Student: The target is a phosphoesterase from an Oscillospiraceae bacterium, possibly one domain of it: MKILLLSDSHGRTDYIDELFDIIGPVDMIVFCGDMDDDCDYISYVAPQTTAQIGVCGNNDWYSSRPKQTVFNLDGLRFYVTHGHTERVKAGMEGLARAARSADCSIALFGHTHKALDCELNGIRLINPGALSGAHPSYAVLTVENGTLVSVALLEL

The starting design is a 63-residue minibinder: QSEEFRREMRALSDLIERFRAGEVSGEEVAEAFEKLAEKSNPRQKKFVFKMYERFVKILRRAQ

The predicted pose of the binder on its target:
């Protein structure tokens, strides 16, 4: 199964359009916040059969989306947040602790605008970077047989 | 966003793909966008116009 991981598009629907013109099929899209309108736009352009999960970011004032959510895929449990409530700009320990408290082994986040794939205290921490700015980025995760077999950090 | 607006936006996105496949004319697509924009509130119009910009880029490349 393939997961498209996006964050921090900040109104750049043109980058969203470009991405969907070049990306192959994915089973799920995860959007880690900033901004709700972009998450809505993704829901209009993405294939209707693709599952979608979104959280609100720190710039999403009146959002119906949760600040955090969890999902299970193939026996793996994923923690999804924008990262501002876990204070990820100050370090990764808060995020790792929040993921562990939710019984997750993987945390997906944004907010820093910096692509990252690292591990802390047994939690895999993945940030796709920002789908905005001069070097817009995204991530593709591949899950097979209960294992996160690859994380590709990519630029448009 | 209302569920009706969501469905209409997805229908426009599908219509763009049908245009790419040669199944509908560019005029049919433009007409559908105009109709949705006319009955949309200002916030909804923002999304309609963003998707219309996508269509215009596709149309220009087809020339």
């Amino acid at each position: 199964m393939k997961i498209l991981l996006l964050s921090d598009s900040h109104g750049r629907t043109d980058y969203i359009d470009e991405l969907f013109d070049i990306i192959g099929p994915v089973d799920m899209i995860v959007f880690c916040g900033d901004m709700d309108d972009d998450c809505d736009y993704i829901s209009y352009v993405a294939p209707q059969t693709t599952a979608q999960i979104g959280v609100c970011g720190n710039n999403d004032w009146y959002s119906s989306r949760p600040k955090q959510t969890v999902f299970n895929l193939d026996g793996l449990r994923f923690y999804v947040t924008h990262g501002h409530t876990e204070r990820v700009k100050a370090g990764m320990e808060g995020l790792a602790r929040a993921a562990r408290s939710a019984d997750c082994s993987i945390a997906l986040f944004g907010h820093t605008h910096k692509a990252l794939d690292c591990e802390l205290n047994g939690i895999r921490l993945i940030n796709p970077g920002a789908l905005s700015g001069a070097h817009p980025s995204y991530a593709v995760l591949t899950v097979e047989n209960g294992t996160l077999v690859s994380v590709a950090l990519l630029e448009l | 966003q209302s569920e009706e607006f969501r469905r209409e936006m997805r229908a426009l996105s599908d219509l763009i793909e049908r245009f790419r496949a040669g199944e509908v004319s560019g005029e049919e697509v433009a007409e559908a966008f105009e109709k949705l924009a006319e009955k949309s509130n200002p916030r909804q119009k923002k999304f309609v116009f963003k998707m219309y910009e996508r269509f215009v880029k596709i149309l220009r490349r087809a020339q």

Where do they meet?

Tutor: At a mostly helical patch of the target, where Y41, Y44 and V45 offer packing surface among the acidic D14, D17, D21, D37 and D40. T13, S43 and the loop residue Q48 also lie there. The binder presents its first and third helices. Structures and effects alike are computed, not measured, with each outcome drawn from a comparison of predicted interfaces. Every design is compared with the parent sequence, the best one so far.

Student: Take R10E, K50L and M51V. In helix 1, R10 hydrogen bonds to the backbone of target S43 and packs against Y44 and Q48. In helix 3, K50 rests on target T13 and M51 on target Y44. What do these substitutions do to binding?

Tutor: They greatly weaken predicted binding. E10 keeps only target Q48, while L50 and V51 lie against target Y41. Binder R54 trades target D17 for V45, and binder R20 loses its salt bridge to target D21. Removing two positive charges and adding a negative one probably suits this acidic surface poorly.

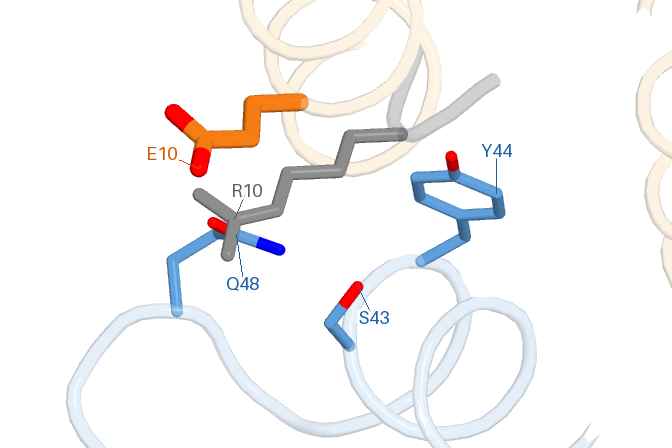
R10E beside target S43, Y44 and Q48, with the old side chain gray, the new one orange and target residues blue. The close-ups each come from a single predicted structure, whose polar contacts are dashed; the description keeps to bonds found in a majority of the models.

Student: M9, in helix 1, packs against target Y44. Is the effect of M9W on affinity positive, negative or null?

Tutor: Strongly negative in the prediction, which cannot place the binder with confidence. A rigid indole may be too bulky for the space that flexible methionine fills.

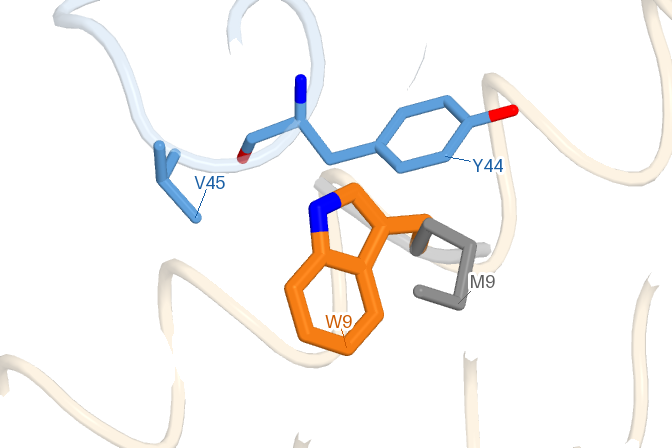
M9W overlaid on the parent's pose, with target Y44 and V45.

Student: R6 hydrogen bonds to target S43 and leans on Y44, binder S13 bonds to the backbone of target Y44, and K57 grazes target D14. Do R6M, S13E and K57Q compromise binding?

Tutor: Yes, severely, as modelled, and no reliable pose emerges. The side chains behind two hydrogen bonds change and the binder becomes more negative. Either could matter, and the three substitutions cannot be separated.

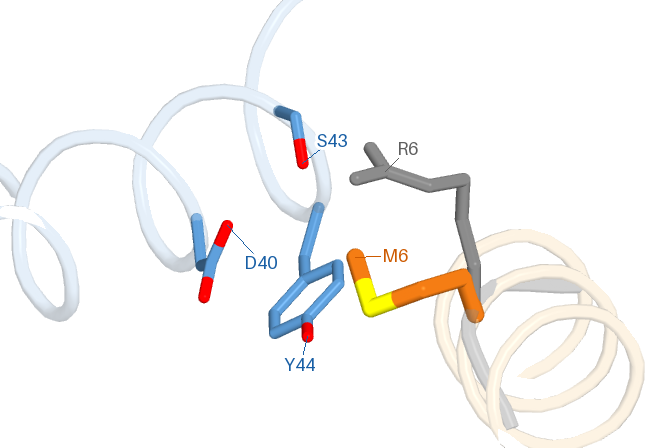
R6M overlaid on the parent's pose, with target D40, S43 and Y44.

Student: What do R10N, R20W and K50R do? R10 contacts target S43, Y44 and Q48, R20 pairs with target D21, and K50 lies on target T13.

Tutor: They sharply weaken predicted binding and leave the placement uncertain. Asparagine has less reach than arginine, and tryptophan cannot form a salt bridge, so the binder may lose its hold at two places.

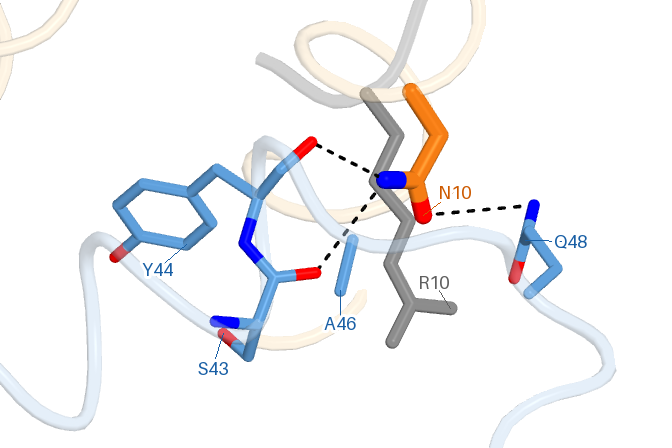
R10N with target S43, Y44, A46 and Q48.

Student: Binder S13 hydrogen bonds to the backbone of target Y44. Which way does S13G move affinity?

Tutor: Down, by the prediction. G13 only brushes target Y44. Binder R6 also loses its bond to target S43, while R54 gains contact with target V45. Glycine has no hydroxyl to offer and tends to destabilize helices, and both may contribute.

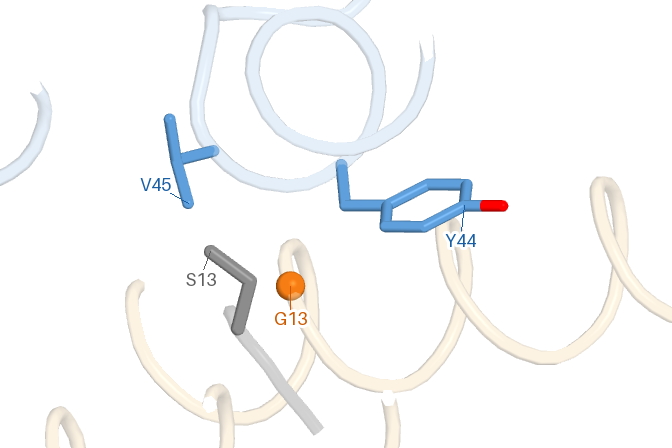
S13G with target Y44 and V45.

Student: R6 contacts target S43 and Y44, and R54, in helix 3, packs against target D17. Do R6Q and R54D compromise binding?

Tutor: Yes, heavily, in a prediction with no dependable pose. An aspartate facing target D17 would be repelled, though R6Q may share the blame.

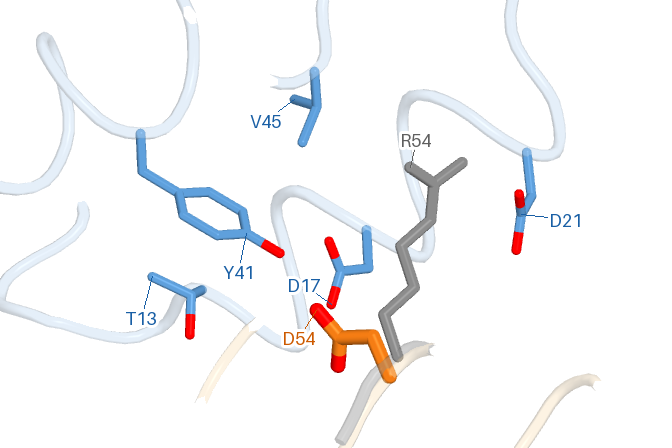
R54D overlaid on the parent's pose, with target T13, D17, D21, Y41 and V45.

Student: L59, in helix 3, has no steady contact with the target. What does L59R do?

Tutor: Nothing notable; predicted binding holds steady, so the parent sequence stays. R59 makes no lasting contact either. Binder R6 loses its hydrogen bond to target S43, which suggests that bond is dispensable.

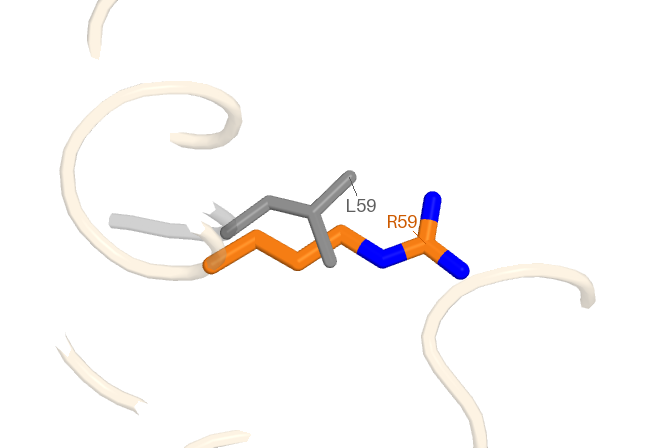
L59R, with no target residue near enough to draw.

Student: K57, in the same helix, only grazes target D14. Is the effect of K57R positive, negative or null?

Tutor: Positive for predicted affinity, and this becomes the parent sequence. R57 forms a salt bridge with target D17, and binder M51 gains packing on target V45, while the bond from R6 to target S43 lapses. The charge is unchanged, so the likely advantage is arginine's reach and its broad guanidinium group, which pairs well with a carboxylate.

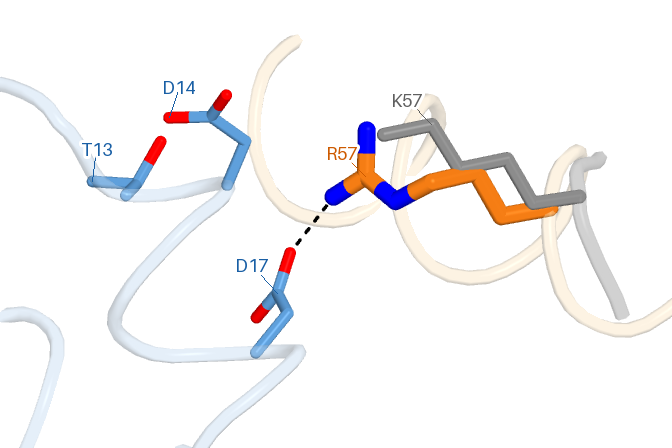
K57R with target T13, D14 and D17.

Student: E34, in helix 2, makes no steady target contact, and K46, in helix 3, has a salt bridge to target D37. Do E34A and K46Y compromise binding?

Tutor: No, they are a predicted improvement, and both are carried forward. Y46 packs against target D37, and A34 stays off the interface. The ring may make up for the lost salt bridge, or removing a glutamate may help near an acidic target. Neither can be credited alone.

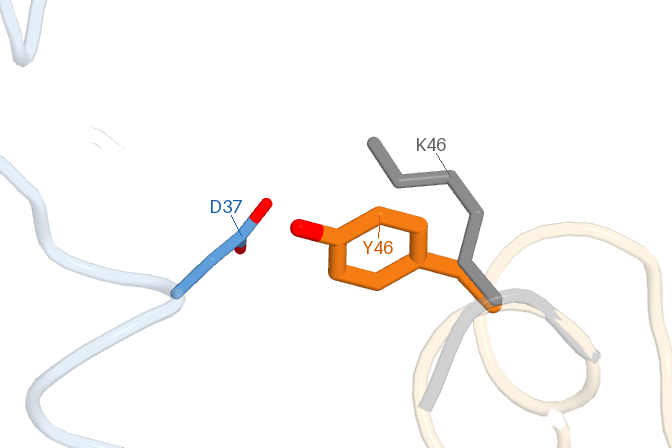
K46Y with target D37.

Student: Binder S13 now just brushes target Y44 and V45. F47, in helix 3, packs against target D37, D40, Y41 and Y44, and R54 against D17. What do S13A, F47Q and R54M do?

Tutor: They greatly weaken predicted binding, with no trustworthy pose. Glutamine is probably a poor replacement for a ring that touches four residues, and methionine removes a positive charge beside target D17.

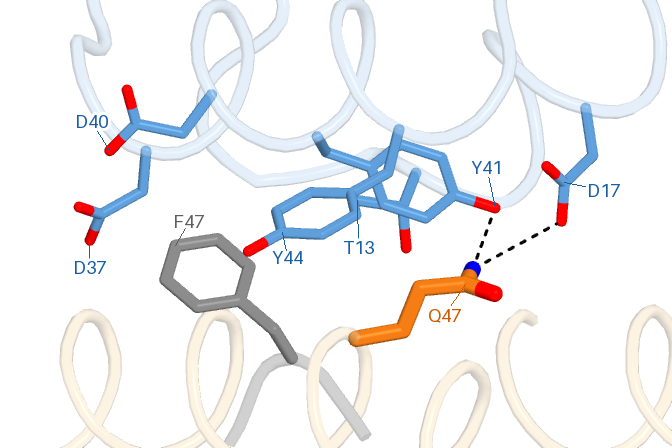
F47Q with target T13, D17, D37, D40, Y41 and Y44.

Student: Q1, at the binder's tip, skims target D40 and Y44. R54 lies on target D17, and R61 skims target D21. How do Q1N, R54A and R61K affect affinity?

Tutor: The predicted effect is strongly negative, and the binder's position is unresolved. R54A is the natural suspect, since the other two are conservative changes at faint contacts, but that is an inference.

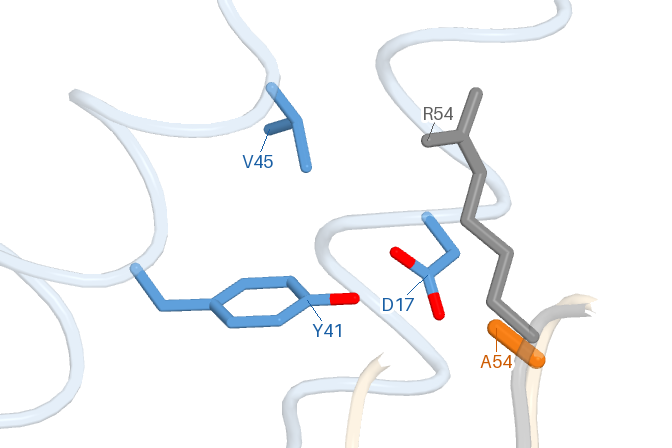
R54A overlaid on the parent's pose, with target D17, Y41 and V45.

Student: Does Q1L compromise binding, given that light contact of Q1 with target D40 and Y44?

Tutor: No, it matches the parent sequence in the prediction and is not kept. L1 packs against target D40, but a nonpolar contact from a presumably mobile chain end may be worth little.

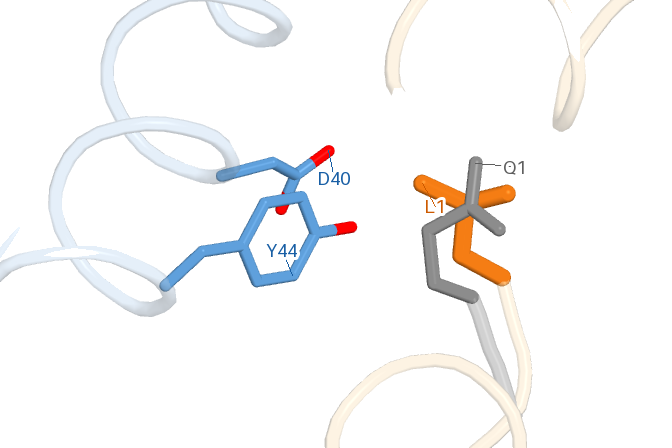
Q1L with target D40 and Y44.

Student: A30, in helix 2, has no lasting target contact. What does A30F do?

Tutor: Predicted binding is about the same, so A30 stays. The ring does not engage the target, and binder M51 loses a contact with target Y41 at no evident cost.

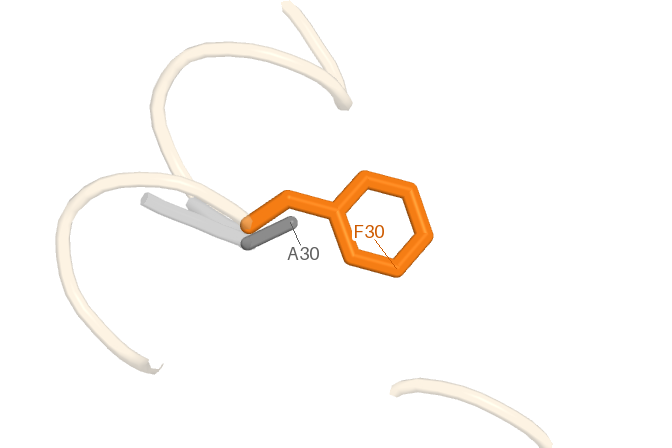
A30F, with no target residue near enough to draw.

Student: R6 packs against target Y44, while G26 in helix 2 and F49 in helix 3 have no steady target contacts. Is the effect of R6N, G26A and F49D positive, negative or null?

Tutor: Positive, as computed, and all three enter the parent sequence. N6 both packs against target Y44 and hydrogen bonds to it, and binder R54 gains contact with target V45. A26 and D49 remain off the interface. The short amide may fit the tyrosine well, and alanine may steady helix 2, but their contributions are not separable.

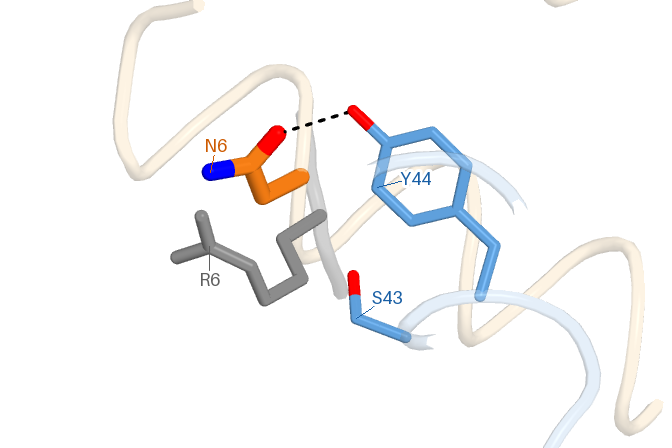
R6N with target S43 and Y44.

Student: K50 now packs against target T13 and Y41, and R54 against target D17 and V45. Do K50F and R54W compromise binding?

Tutor: Yes, the predicted loss is large, and no convincing pose remains. Two bulky rings replace flexible, positive side chains one helical turn apart, so crowding and lost charge are both plausible causes.

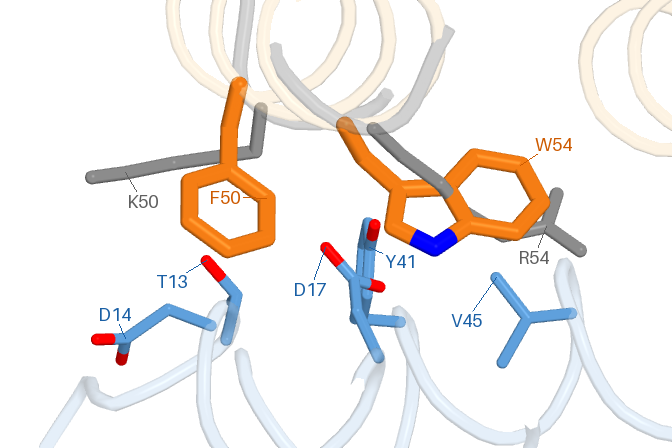
R54W and K50F overlaid on the parent's pose, with target T13, D14, D17, Y41 and V45.

Student: F5, in helix 1, now barely reaches target Y44, while F47 sits against target D37, D40, Y41 and Y44. What do F5I and F47R do?

Tutor: They greatly weaken predicted binding. I5 has no steady contact, and R47 forms salt bridges with target D37 and D40 but no longer packs on the tyrosines. Binder R20 loses target D21, and K50 loses target Y41. New contacts from binder Y46, K50 and R54 to target D37, G11 and D17, respectively, fail to compensate. Charge pairing seems no replacement for aromatic packing here, although F5I may contribute.

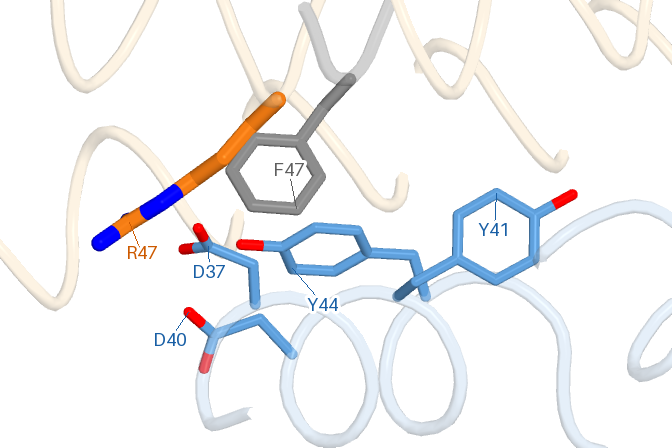
F47R with target D37, D40, Y41 and Y44.

Student: The binder's own D14, in helix 1, grazes target Q48. Which way does D14E move affinity?

Tutor: Neither; the predicted effect is null, and it is not kept. E14 has no steady contact, so the charge is preserved and the faint touch apparently matters little.

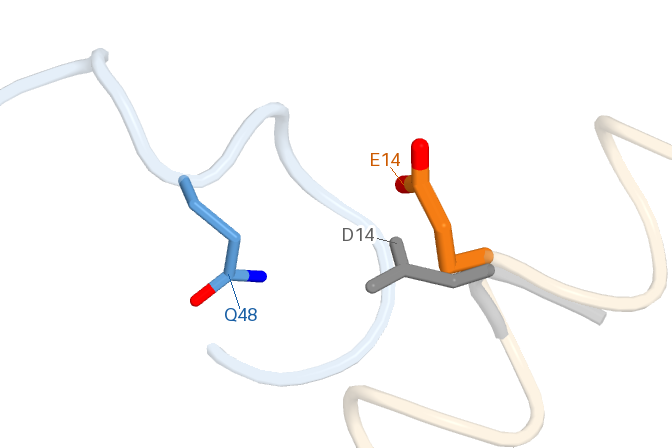
Binder D14E with target Q48.

Student: Binder S13 bonds to the backbone of target Y44 in this parent sequence. R43, in helix 3, pairs with target D37, and K50 packs on target T13 and Y41. Do S13A, R43Q and K50E compromise binding?

Tutor: Yes, predicted binding falls steeply. A13 and Q43 barely reach their former partners. E50 keeps its packing and adds a hydrogen bond to target T13, while binder R54 gains a salt bridge to target D17 and loses V45. The lost bonds at 13 and 43, and the shift toward negative charge, probably outweigh those gains.

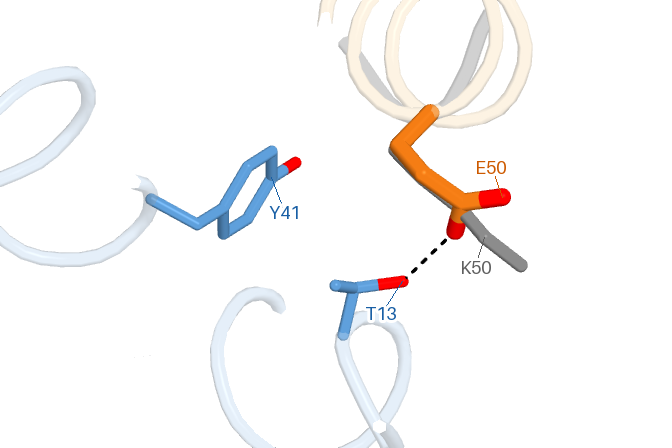
K50E with target T13 and Y41.

Student: Which design is best overall?

Tutor: The one carrying R6N, G26A, E34A, K46Y, F49D and K57R, which is predicted to bind far better than the start, with a confidently modelled interface: QSEEFNREMRALSDLIERFRAGEVSAEEVAEAFAKLAEKSNPRQKYFVDKMYERFVRILRRAQ

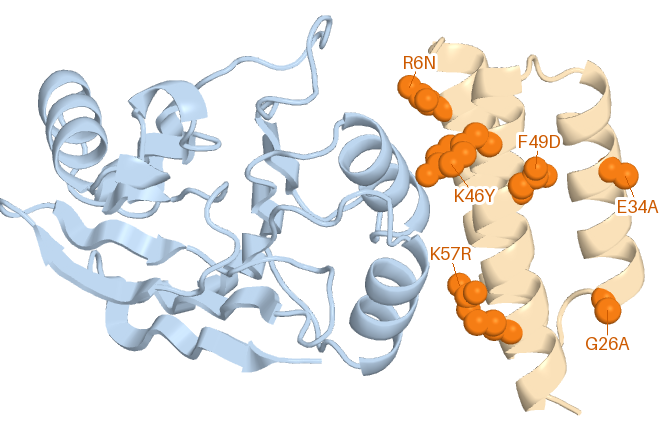
The final complex, with the target pale blue, the binder pale orange and side chains that differ from the start as orange spheres.

Student: What does this target want from a binder?

Tutor: The predictions favor close packing around its Y41, Y44 and V45. On the binder, that means an aromatic ring at F47, flexible nonpolar side chains at M9 and M51, and small polar ones at N6 and S13 to hydrogen bond with target Y44.

Around that core they favor long, positive side chains. Binder R20, R43 and R57 pair with target D21, D37 and D17, respectively, while R10, K50 and R54 supply packing. Arginine over lysine at 57 is the one gain traced to a single substitution.

They disfavor tryptophan at 9 and glycine at 13. Designs that replace R10, F47, K50 or R54 all fare much worse, though always with other substitutions present, so avoid acidic or bulky replacements there as a precaution. Positions 1, 14, 30 and 59 tolerate the substitutions tried but offer no predicted gain.